Substitutions in a nanobody designed against a bacterial KTSC domain-containing protein

The target is a bacterial KTSC domain-containing protein.

Target sequence: MQPYGNRSGISGVVAYEIGEDFVRAQFDGGETYRYSKKGVGARHLAELKRLAKLGEGLSTYISQHPEVRHGYDRDDPPG

Starting nanobody, numbered sequentially along the chain: DVQLVESGGGLVQPGGSLRLSCAASESLSNIKTMAWYRQGPGEQRELVAVILKSGTPYYADSVKGRFTISRDNAKNMVYLLMSNLRPEDTAVYYCNRNNRGPWGQGTQVTVSS

Predicted complex (target, then binder):
């Protein structure tokens, strides 16, 4: 995984991994969540990838889009 | 706000090693994520590595396999072990609470033949 830039200084996201059809985000509590094209759709996945690389807005986007927040893959449970 | 004091910088030859230390004024047991940053001459400060409260580390691609971040919550210390140093690693190195709060003075690392 790559360290998340946290440009705002207040994000709970600390690391991310970008795959072909997913983004995995790790939060400062230790939990990891994987968001796949299947679970959140292509449009949301593309935005998640962009925000992860940017280092700003990723956790806000997840919290403000319930279909994303609840759409994480259940077969990759938080650690 | 927690005070952070960086130390351990110096002048080294390419291929050399250094261990940077970061002393915290308050207990690290309550701080989830600590990080190391660096700022080269005329550059913006960049994230080098993070370490979670659990001790899990993540690295920027530019330092993967060469740098090791660690933390000792009992001693209130965060470390950056730098190996196989290159001239491009020349910078002032800072530790910080995941880009939050005040920044220390940093410690200068110079890699030159």
């Amino acid at each position: 995984m790559q360290p998340y830039g946290n440009r705002s200084g207040i994000s709970g996201v600390v690391a991310y991994e970008i795959g072909e059809d997913f983004v995995r985000a790790q939060f400062d509590g230790g939990e990891t969540y994987r968001y796949s094209k299947k679970g959140v759709g292509a449009r949301h996945l593309a935005e998640l990838k962009r925000l992860a690389k940017l280092g700003e807005g990723l956790s806000t986007y997840i919290s403000q889009h319930p279909e994303v927040r609840h759409g994480y893959d259940r077969d990759d449970p938080p650690g | 706000d927690v005070q952070l004091v960086e130390s351990g910088g110096g002048l080294v030859q390419p291929g050399g090693s250094l261990r940077l230390s970061c002393a915290a004024s308050e207990s690290l047991s309550n701080i989830k994520t600590m990080a190391w940053y660096r700022q080269g001459p005329g550059e913006q400060r960049e994230l080098v590595a993070v370490i979670l409260k659990s001790g899990t580390p993540y690295y920027a691609d530019s330092v993967k396999g060469r740098f090791t971040i660690s933390r000792d919550n009992a001693k209130n210390m965060v470390y950056l072990l730098m190996s196989n140093l290159r001239p491009e690693d020349t910078a002032v190195y800072y530790c910080n609470r995941n880009n939050r709060g005040p920044w220390g003075q940093g410690t200068q690392v110079t890699v030159s033949s």

None of these binders has been made or tested, and all structures and binding effects are computed predictions.

The first mutant, bearing Tyr58 to Arg in CDR2, is predicted to bind the target less well than its parent, the best design so far. Tyr58 lies against Met1, Pro3, Ala15 and Gln26 of the target and hydrogen-bonds to Gln26. The mutant cannot be placed reliably, so its contacts are unknown. A long, flexible, charged side chain probably suits this uncharged patch poorly.

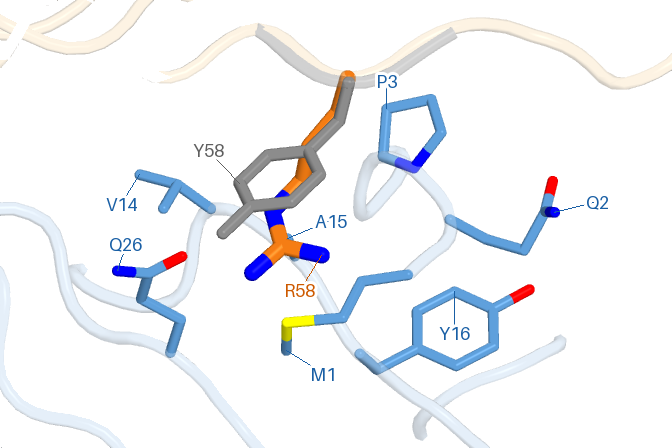
Tyr58 to Arg, laid onto the parent's pose near target Met1, Pro3, Ala15 and Gln26, with the old side chain gray, the new one orange and target residues blue. Each close-up shows one of several predicted models, with close polar atoms joined by dashes; only those that persist from model to model count as bonds in the text.

Carrying Arg100 to His in CDR3, the binder is impaired in predicted binding. Arg100 only grazes target Gly9, and the mutant has no dependable pose. Histidine is shorter and mostly uncharged, but so marginal an original contact does not explain the loss.

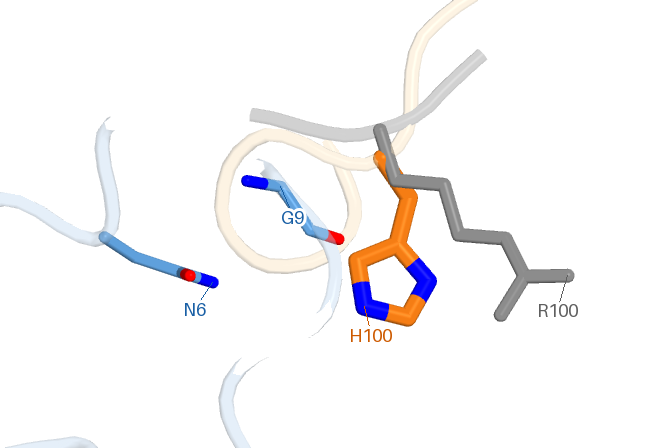
Arg100 to His, with target Asn6 and Gly9.

The Val50 to Thr mutant, altered in CDR2, is computed to bind worse than the parent. Val50 rests against the ring of target Pro3, while the position of Thr50 is uncertain. Threonine keeps the branched shape but trades a methyl group for a hydroxyl, which suggests that this contact needs a nonpolar surface.

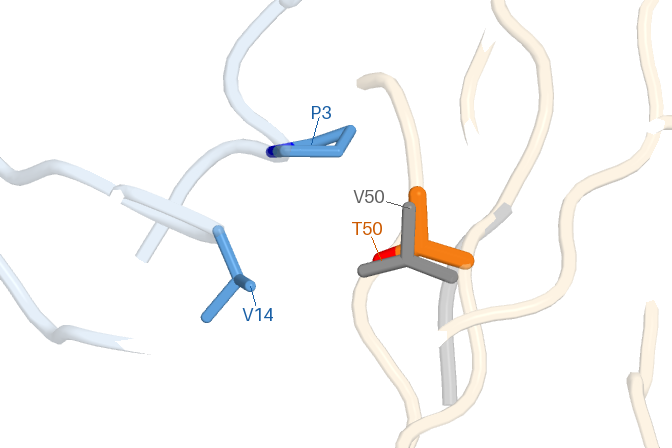
Val50 to Thr, with target Pro3 and Val14.

Changing Leu52 to Lys, also in CDR2, reduces predicted binding. Leu52 makes a hydrophobic contact with Val14, on a strand of the target, and the lysine mutant settles into no convincing pose. Although the target's acidic Asp28 is nearby, a flexible, charged chain appears to be a poor replacement for leucine's branched hydrocarbon.

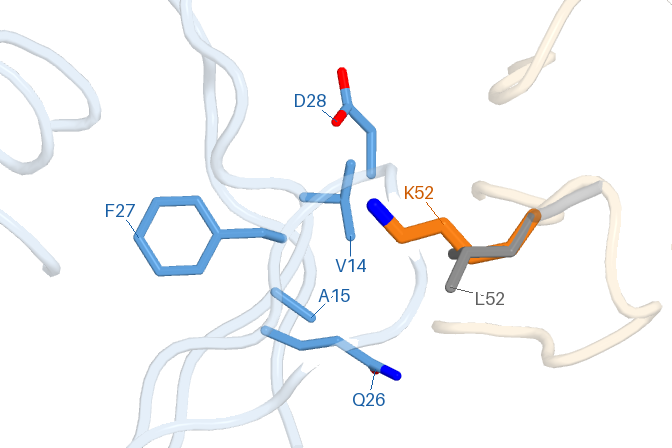
Leu52 to Lys, laid onto the parent's pose beside target Val14, Gln26 and Asp28.

The binder bearing Asn99 to Tyr in CDR3 is expected to hold the target more weakly than the parent. Asn99 hydrogen-bonds to the backbone of Asn6 and Arg7, in a loop near the target's N terminus. No trustworthy complex emerges with tyrosine, whose hydroxyl, at the far end of a ring, probably cannot take the place of the short amide.

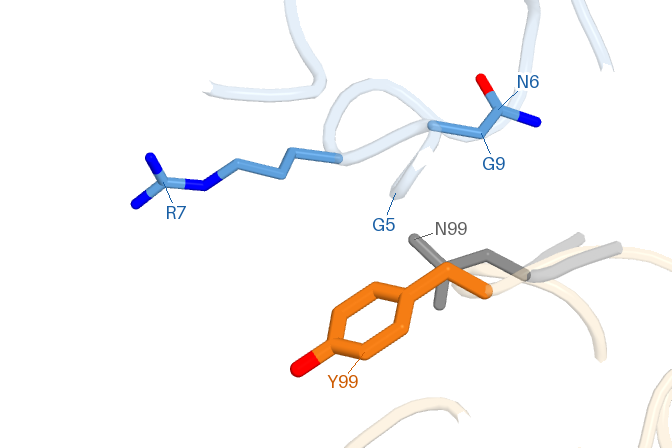
Asn99 to Tyr, laid onto the parent's pose beside target Asn6 and Arg7.

With Leu52 to Tyr, modelled binding is impaired. The mutant's pose is unresolved, leaving no evidence that the ring takes over leucine's contact with target Val14. Tyrosine offers more surface, but it is flat and rigid, so shape may matter more here than area.

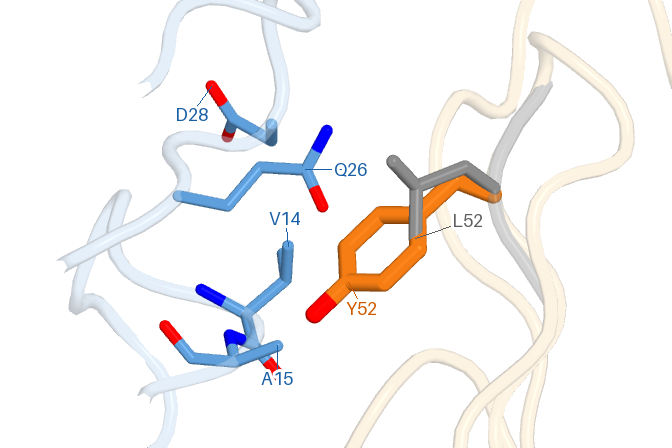
Leu52 to Tyr, laid onto the parent's pose beside target Val14, Gln26 and Asp28.

For Asn99 to Glu, predicted binding is worse than the parent's, and the complex is poorly defined. Glutamate is longer than asparagine, is negatively charged and can only accept hydrogen bonds. It may therefore be unable to reproduce the amide's bonds to the backbone of target Asn6 and Arg7, and the positive charge of Arg7 does not appear to compensate.

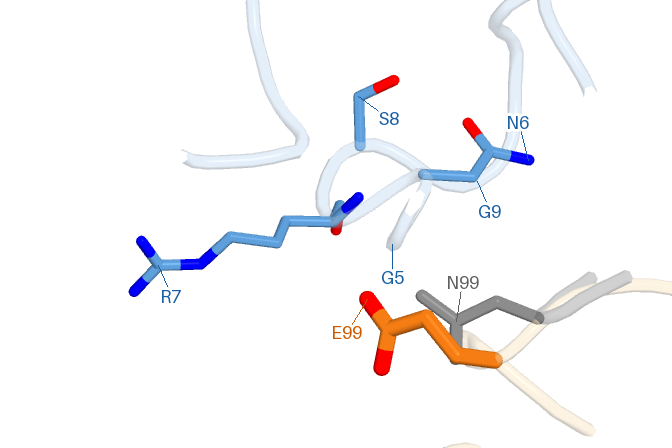
Asn99 to Glu, laid onto the parent's pose beside target Asn6, Arg7 and Ser8.

Replacing Tyr58 with Met lowers computed binding and leaves the binder without a clear position on the target. Methionine could in principle cover the nonpolar Pro3 and Ala15 of the target, but it is ill equipped to hydrogen-bond to Gln26. Hydrophobicity alone seems insufficient at this position.

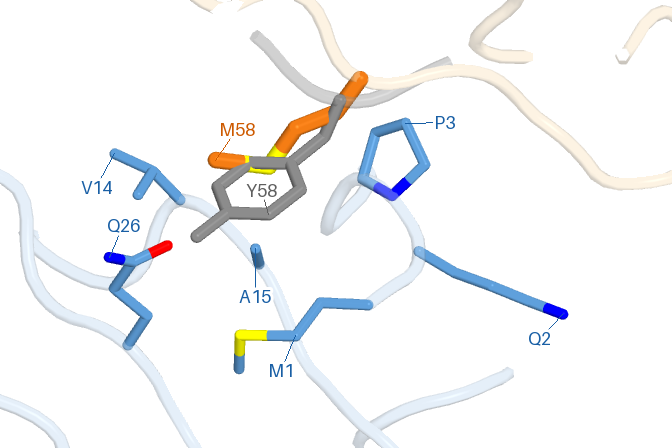
Tyr58 to Met, with target Met1, Pro3, Ala15 and Gln26.

The binder bearing Leu52 to Pro is predicted to bind less well than the parent, and its contacts cannot be assigned. Proline is nonpolar, but its ring folds back onto the main chain. It may fall short of target Val14, and it could also distort CDR2 by restricting the backbone.

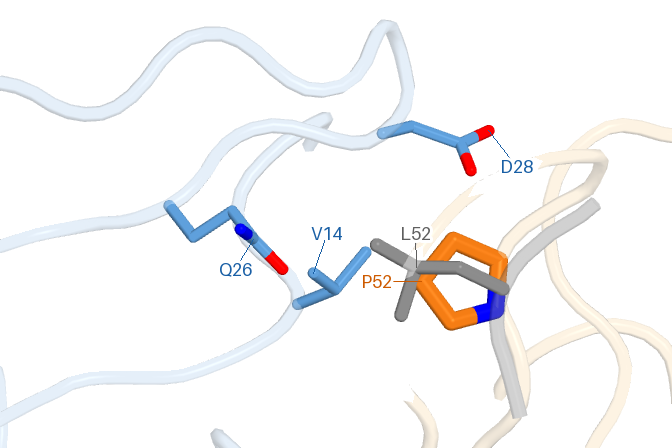
Leu52 to Pro, with target Val14, Gln26 and Asp28.

Carrying Tyr58 to Asn, the binder is improved in predicted binding, and this mutant becomes the parent. Asn58 keeps the hydrogen bond to target Gln26 and the contacts with Pro3 and Ala15, while giving up the tyrosine's contact with Met1 and its close packing against Gln26. The aromatic ring is thus dispensable. Taken with the arginine and methionine mutants, this suggests that the site prefers a neutral hydrogen-bonding group, and that a compact one fits best.

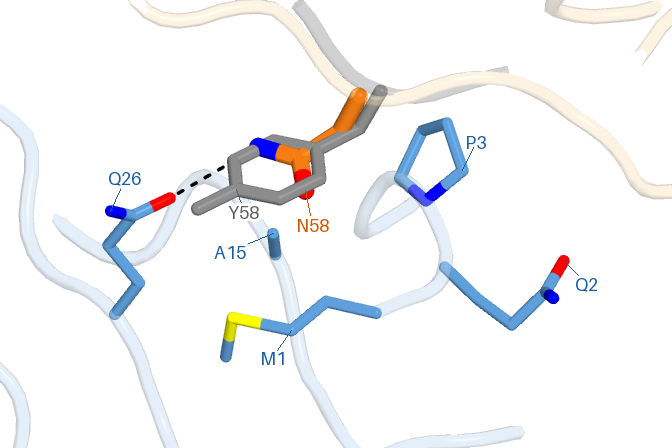
Tyr58 to Asn, with target Met1, Pro3, Ala15 and Gln26.

The Asn99 to Gly mutant is computed to bind far worse than this new parent, and it has no reliable pose. Glycine removes the amide that bonds to the backbone of target Asn6 and Arg7, and may also loosen CDR3. Since it adds neither bulk nor charge, the loss of the amide is the simplest explanation shared with the tyrosine and glutamate mutants.

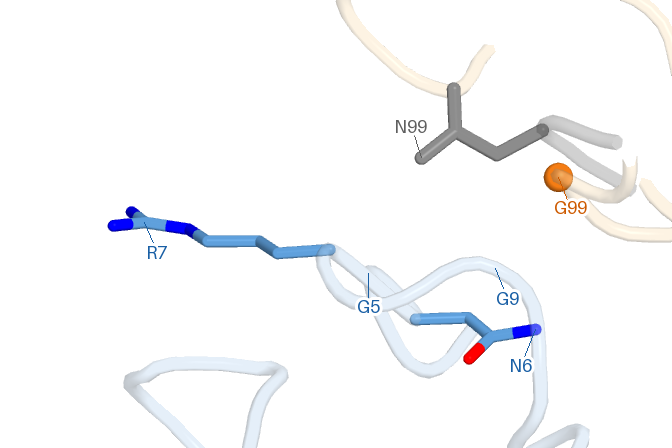
Asn99 to Gly, with target Asn6 and Arg7.

Changing Leu52 to Phe sharply reduces predicted binding, and the mutant's placement is uncertain. Phenylalanine is hydrophobic like leucine and lacks tyrosine's hydroxyl, so added polarity cannot account for every loss at this position. A poor fit of the ring against target Val14 is more plausible.

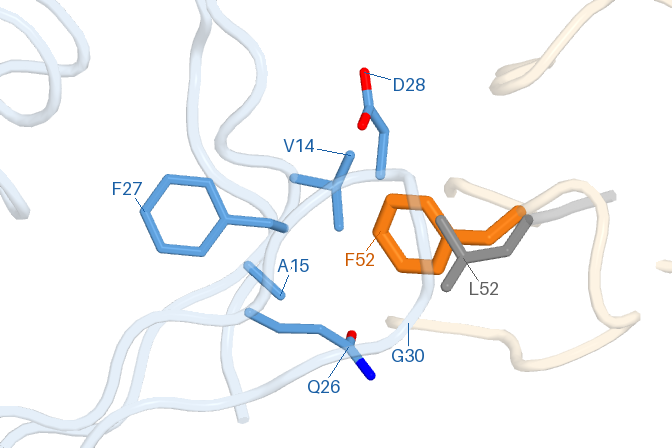
Leu52 to Phe, laid onto the parent's pose beside target Val14, Gln26, Phe27 and Asp28.

The binder bearing Thr33 to Val in CDR1 is expected to bind more tightly than the parent, and the substitution is carried forward alongside Asn58. Thr33 touches target Val14, and Val33 keeps that contact while also reaching Asp28. The two side chains are nearly the same size, so the gain probably comes from presenting a methyl group in place of a hydroxyl beside the nonpolar Val14. This mirrors the result at binder position 50, where the reverse exchange is unfavorable.

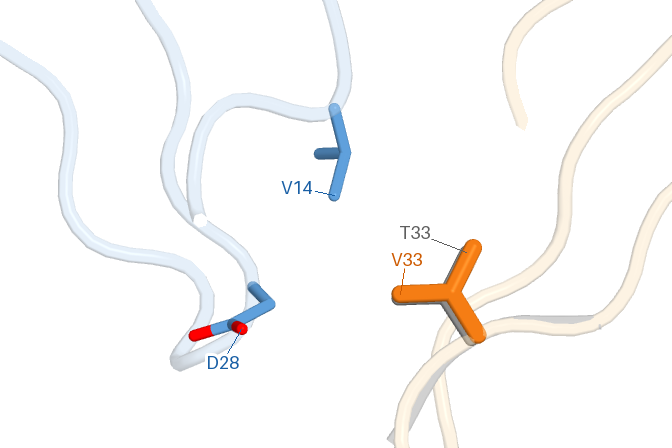
Thr33 to Val, with target Val14 and Asp28.

With Leu52 to Trp, modelled binding is severely impaired relative to the parent, and no credible complex is obtained. The large indole ring is probably hard to accommodate where leucine meets target Val14, in keeping with the other aromatic substitutions.

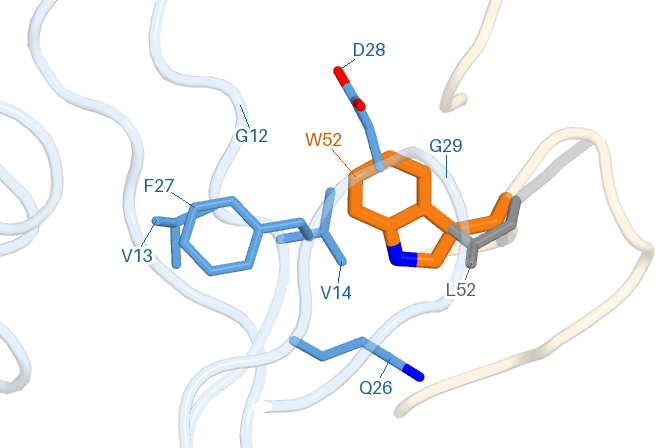
Leu52 to Trp, laid onto the parent's pose beside target Val13, Val14, Phe27 and Asp28.

Leu52 to Phe, now made in the parent containing Val33, again gives far worse predicted binding and an unresolved pose. Binder residues 33 and 52 both meet target Val14 in the parent, but making the former more hydrophobic does not appear to help the site accept a ring at the latter.

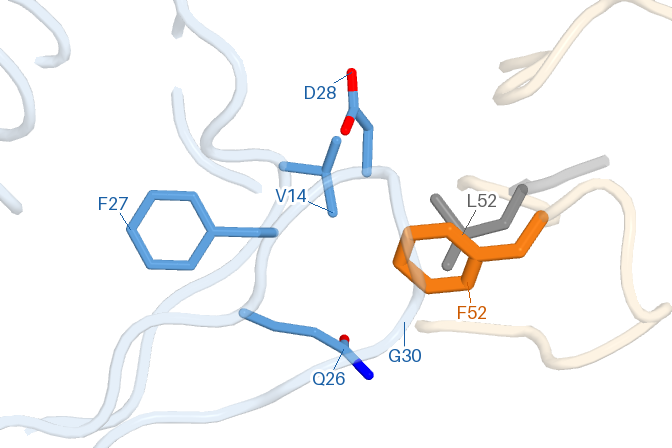
Leu52 to Phe, with target Val14, Gln26, Phe27 and Asp28.

Changing Asn98 to His in CDR3 improves computed binding, and this mutant, which retains Val33 and Asn58, becomes the parent. Asn98 lies against target Asn6 and hydrogen-bonds to it through the binder's main chain. His98 preserves both interactions, adds a hydrogen bond to the backbone of target Tyr4 and comes into contact with Val14. The imidazole ring offers both a polar nitrogen and a flat face, which likely lets it link the target's loop to its strand. Elsewhere, Asp61 in the binder's framework loses a packing contact with target Gln2.

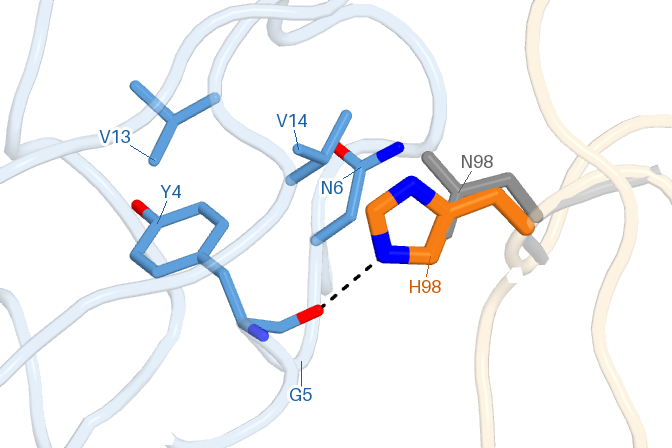
Asn98 to His, with target Tyr4, Asn6 and Val14.

The binder bearing Lys32 to Ser in CDR1 is predicted to bind much more weakly than the parent. Both side chains touch target Asp28, and the mutant even gains a contact between its Arg100 and target Gly9, so the contacts alone do not explain the drop. Lys32 forms a salt bridge with Asp28 in the starting design, though not in the parent's model. Losing a positive charge near that carboxylate is nevertheless a plausible cause.

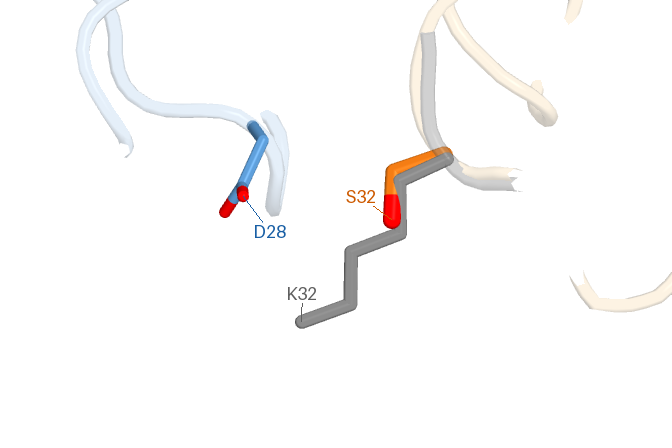
Lys32 to Ser, with target Asp28.

Carrying Asn99 to Tyr, this time next to His98, the binder is strongly impaired in predicted binding and again cannot be positioned with confidence. The hydrogen bonds from Asn99 to the backbone of target Asn6 and Arg7 appear to remain important despite the added contacts of its neighbor.

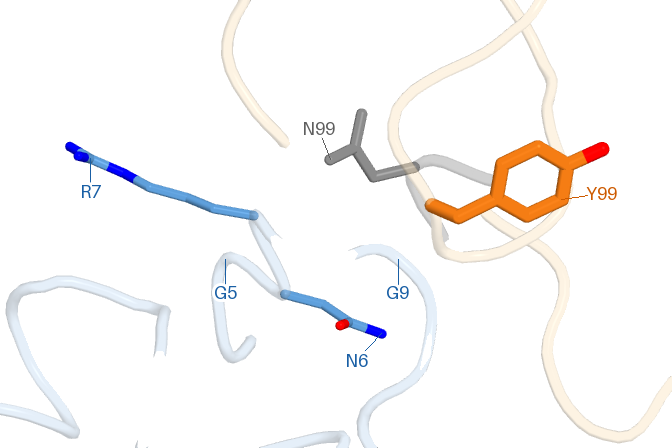
Asn99 to Tyr, with target Gly5, Asn6 and Arg7.

The Lys32 to Arg mutant is computed to bind about as well as the parent, which is kept. Arg32 maintains the contact with target Asp28 and forms a salt bridge to it, without a clear net benefit. Together with the serine mutant, this suggests that the position needs a long, positively charged side chain, and that either lysine or arginine serves.

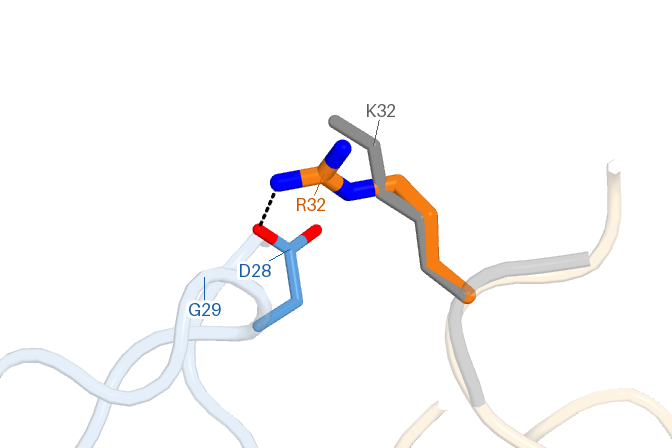
Lys32 to Arg, with target Asp28 and Gly29.

The best design overall combines Tyr58 to Asn, Thr33 to Val and Asn98 to His. It is predicted to bind far better than the starting nanobody, although confidence in its modelled interface is only moderate.

Final sequence: DVQLVESGGGLVQPGGSLRLSCAASESLSNIKVMAWYRQGPGEQRELVAVILKSGTPNYADSVKGRFTISRDNAKNMVYLLMSNLRPEDTAVYYCNRHNRGPWGQGTQVTVSS

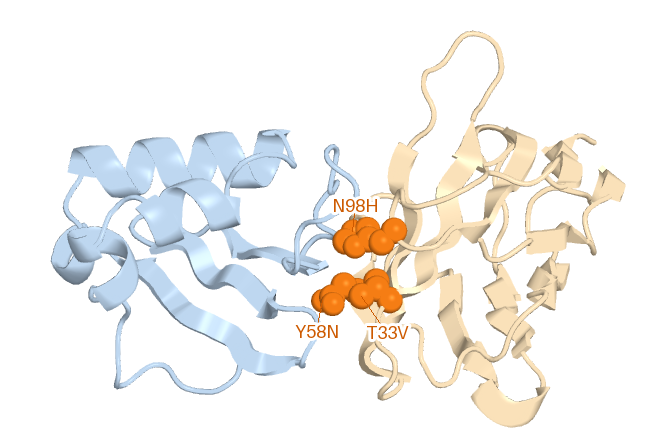
The whole final complex, with the target pale blue, the binder pale orange and the side chains that differ from the start as orange spheres.

The predictions favor a binder that covers the target's Val14 and Pro3 with modestly sized aliphatic side chains. Val33 and Leu52 meet Val14, with Leu52 also touching Asp28 in the final model, while Val50 and the framework's Leu47 meet Pro3. Valine is preferred to threonine at both positions 33 and 50. Position 52 appears especially selective in shape, since lysine, proline and each aromatic residue tried lower predicted binding.

Around these nonpolar contacts, the predictions favor well-placed polar groups. Position 58 does best with a compact, neutral amide that lies against target Ala15 and bonds to Gln26, whereas arginine and methionine are best avoided. In CDR3, His98 engages target Tyr4, Asn6 and Val14, and Asn99 bonds to the backbone of Asn6 and Arg7, a role that tyrosine, glutamate and glycine do not appear to fill. The framework's Asp61 and Lys64 add hydrogen bonds to target Gln2 and the Met1 backbone, respectively, although neither is varied here. Arginine is favored over histidine at position 100 for reasons the contacts leave open, and position 32 is best kept long and basic, as lysine or arginine, opposite the target's Asp28.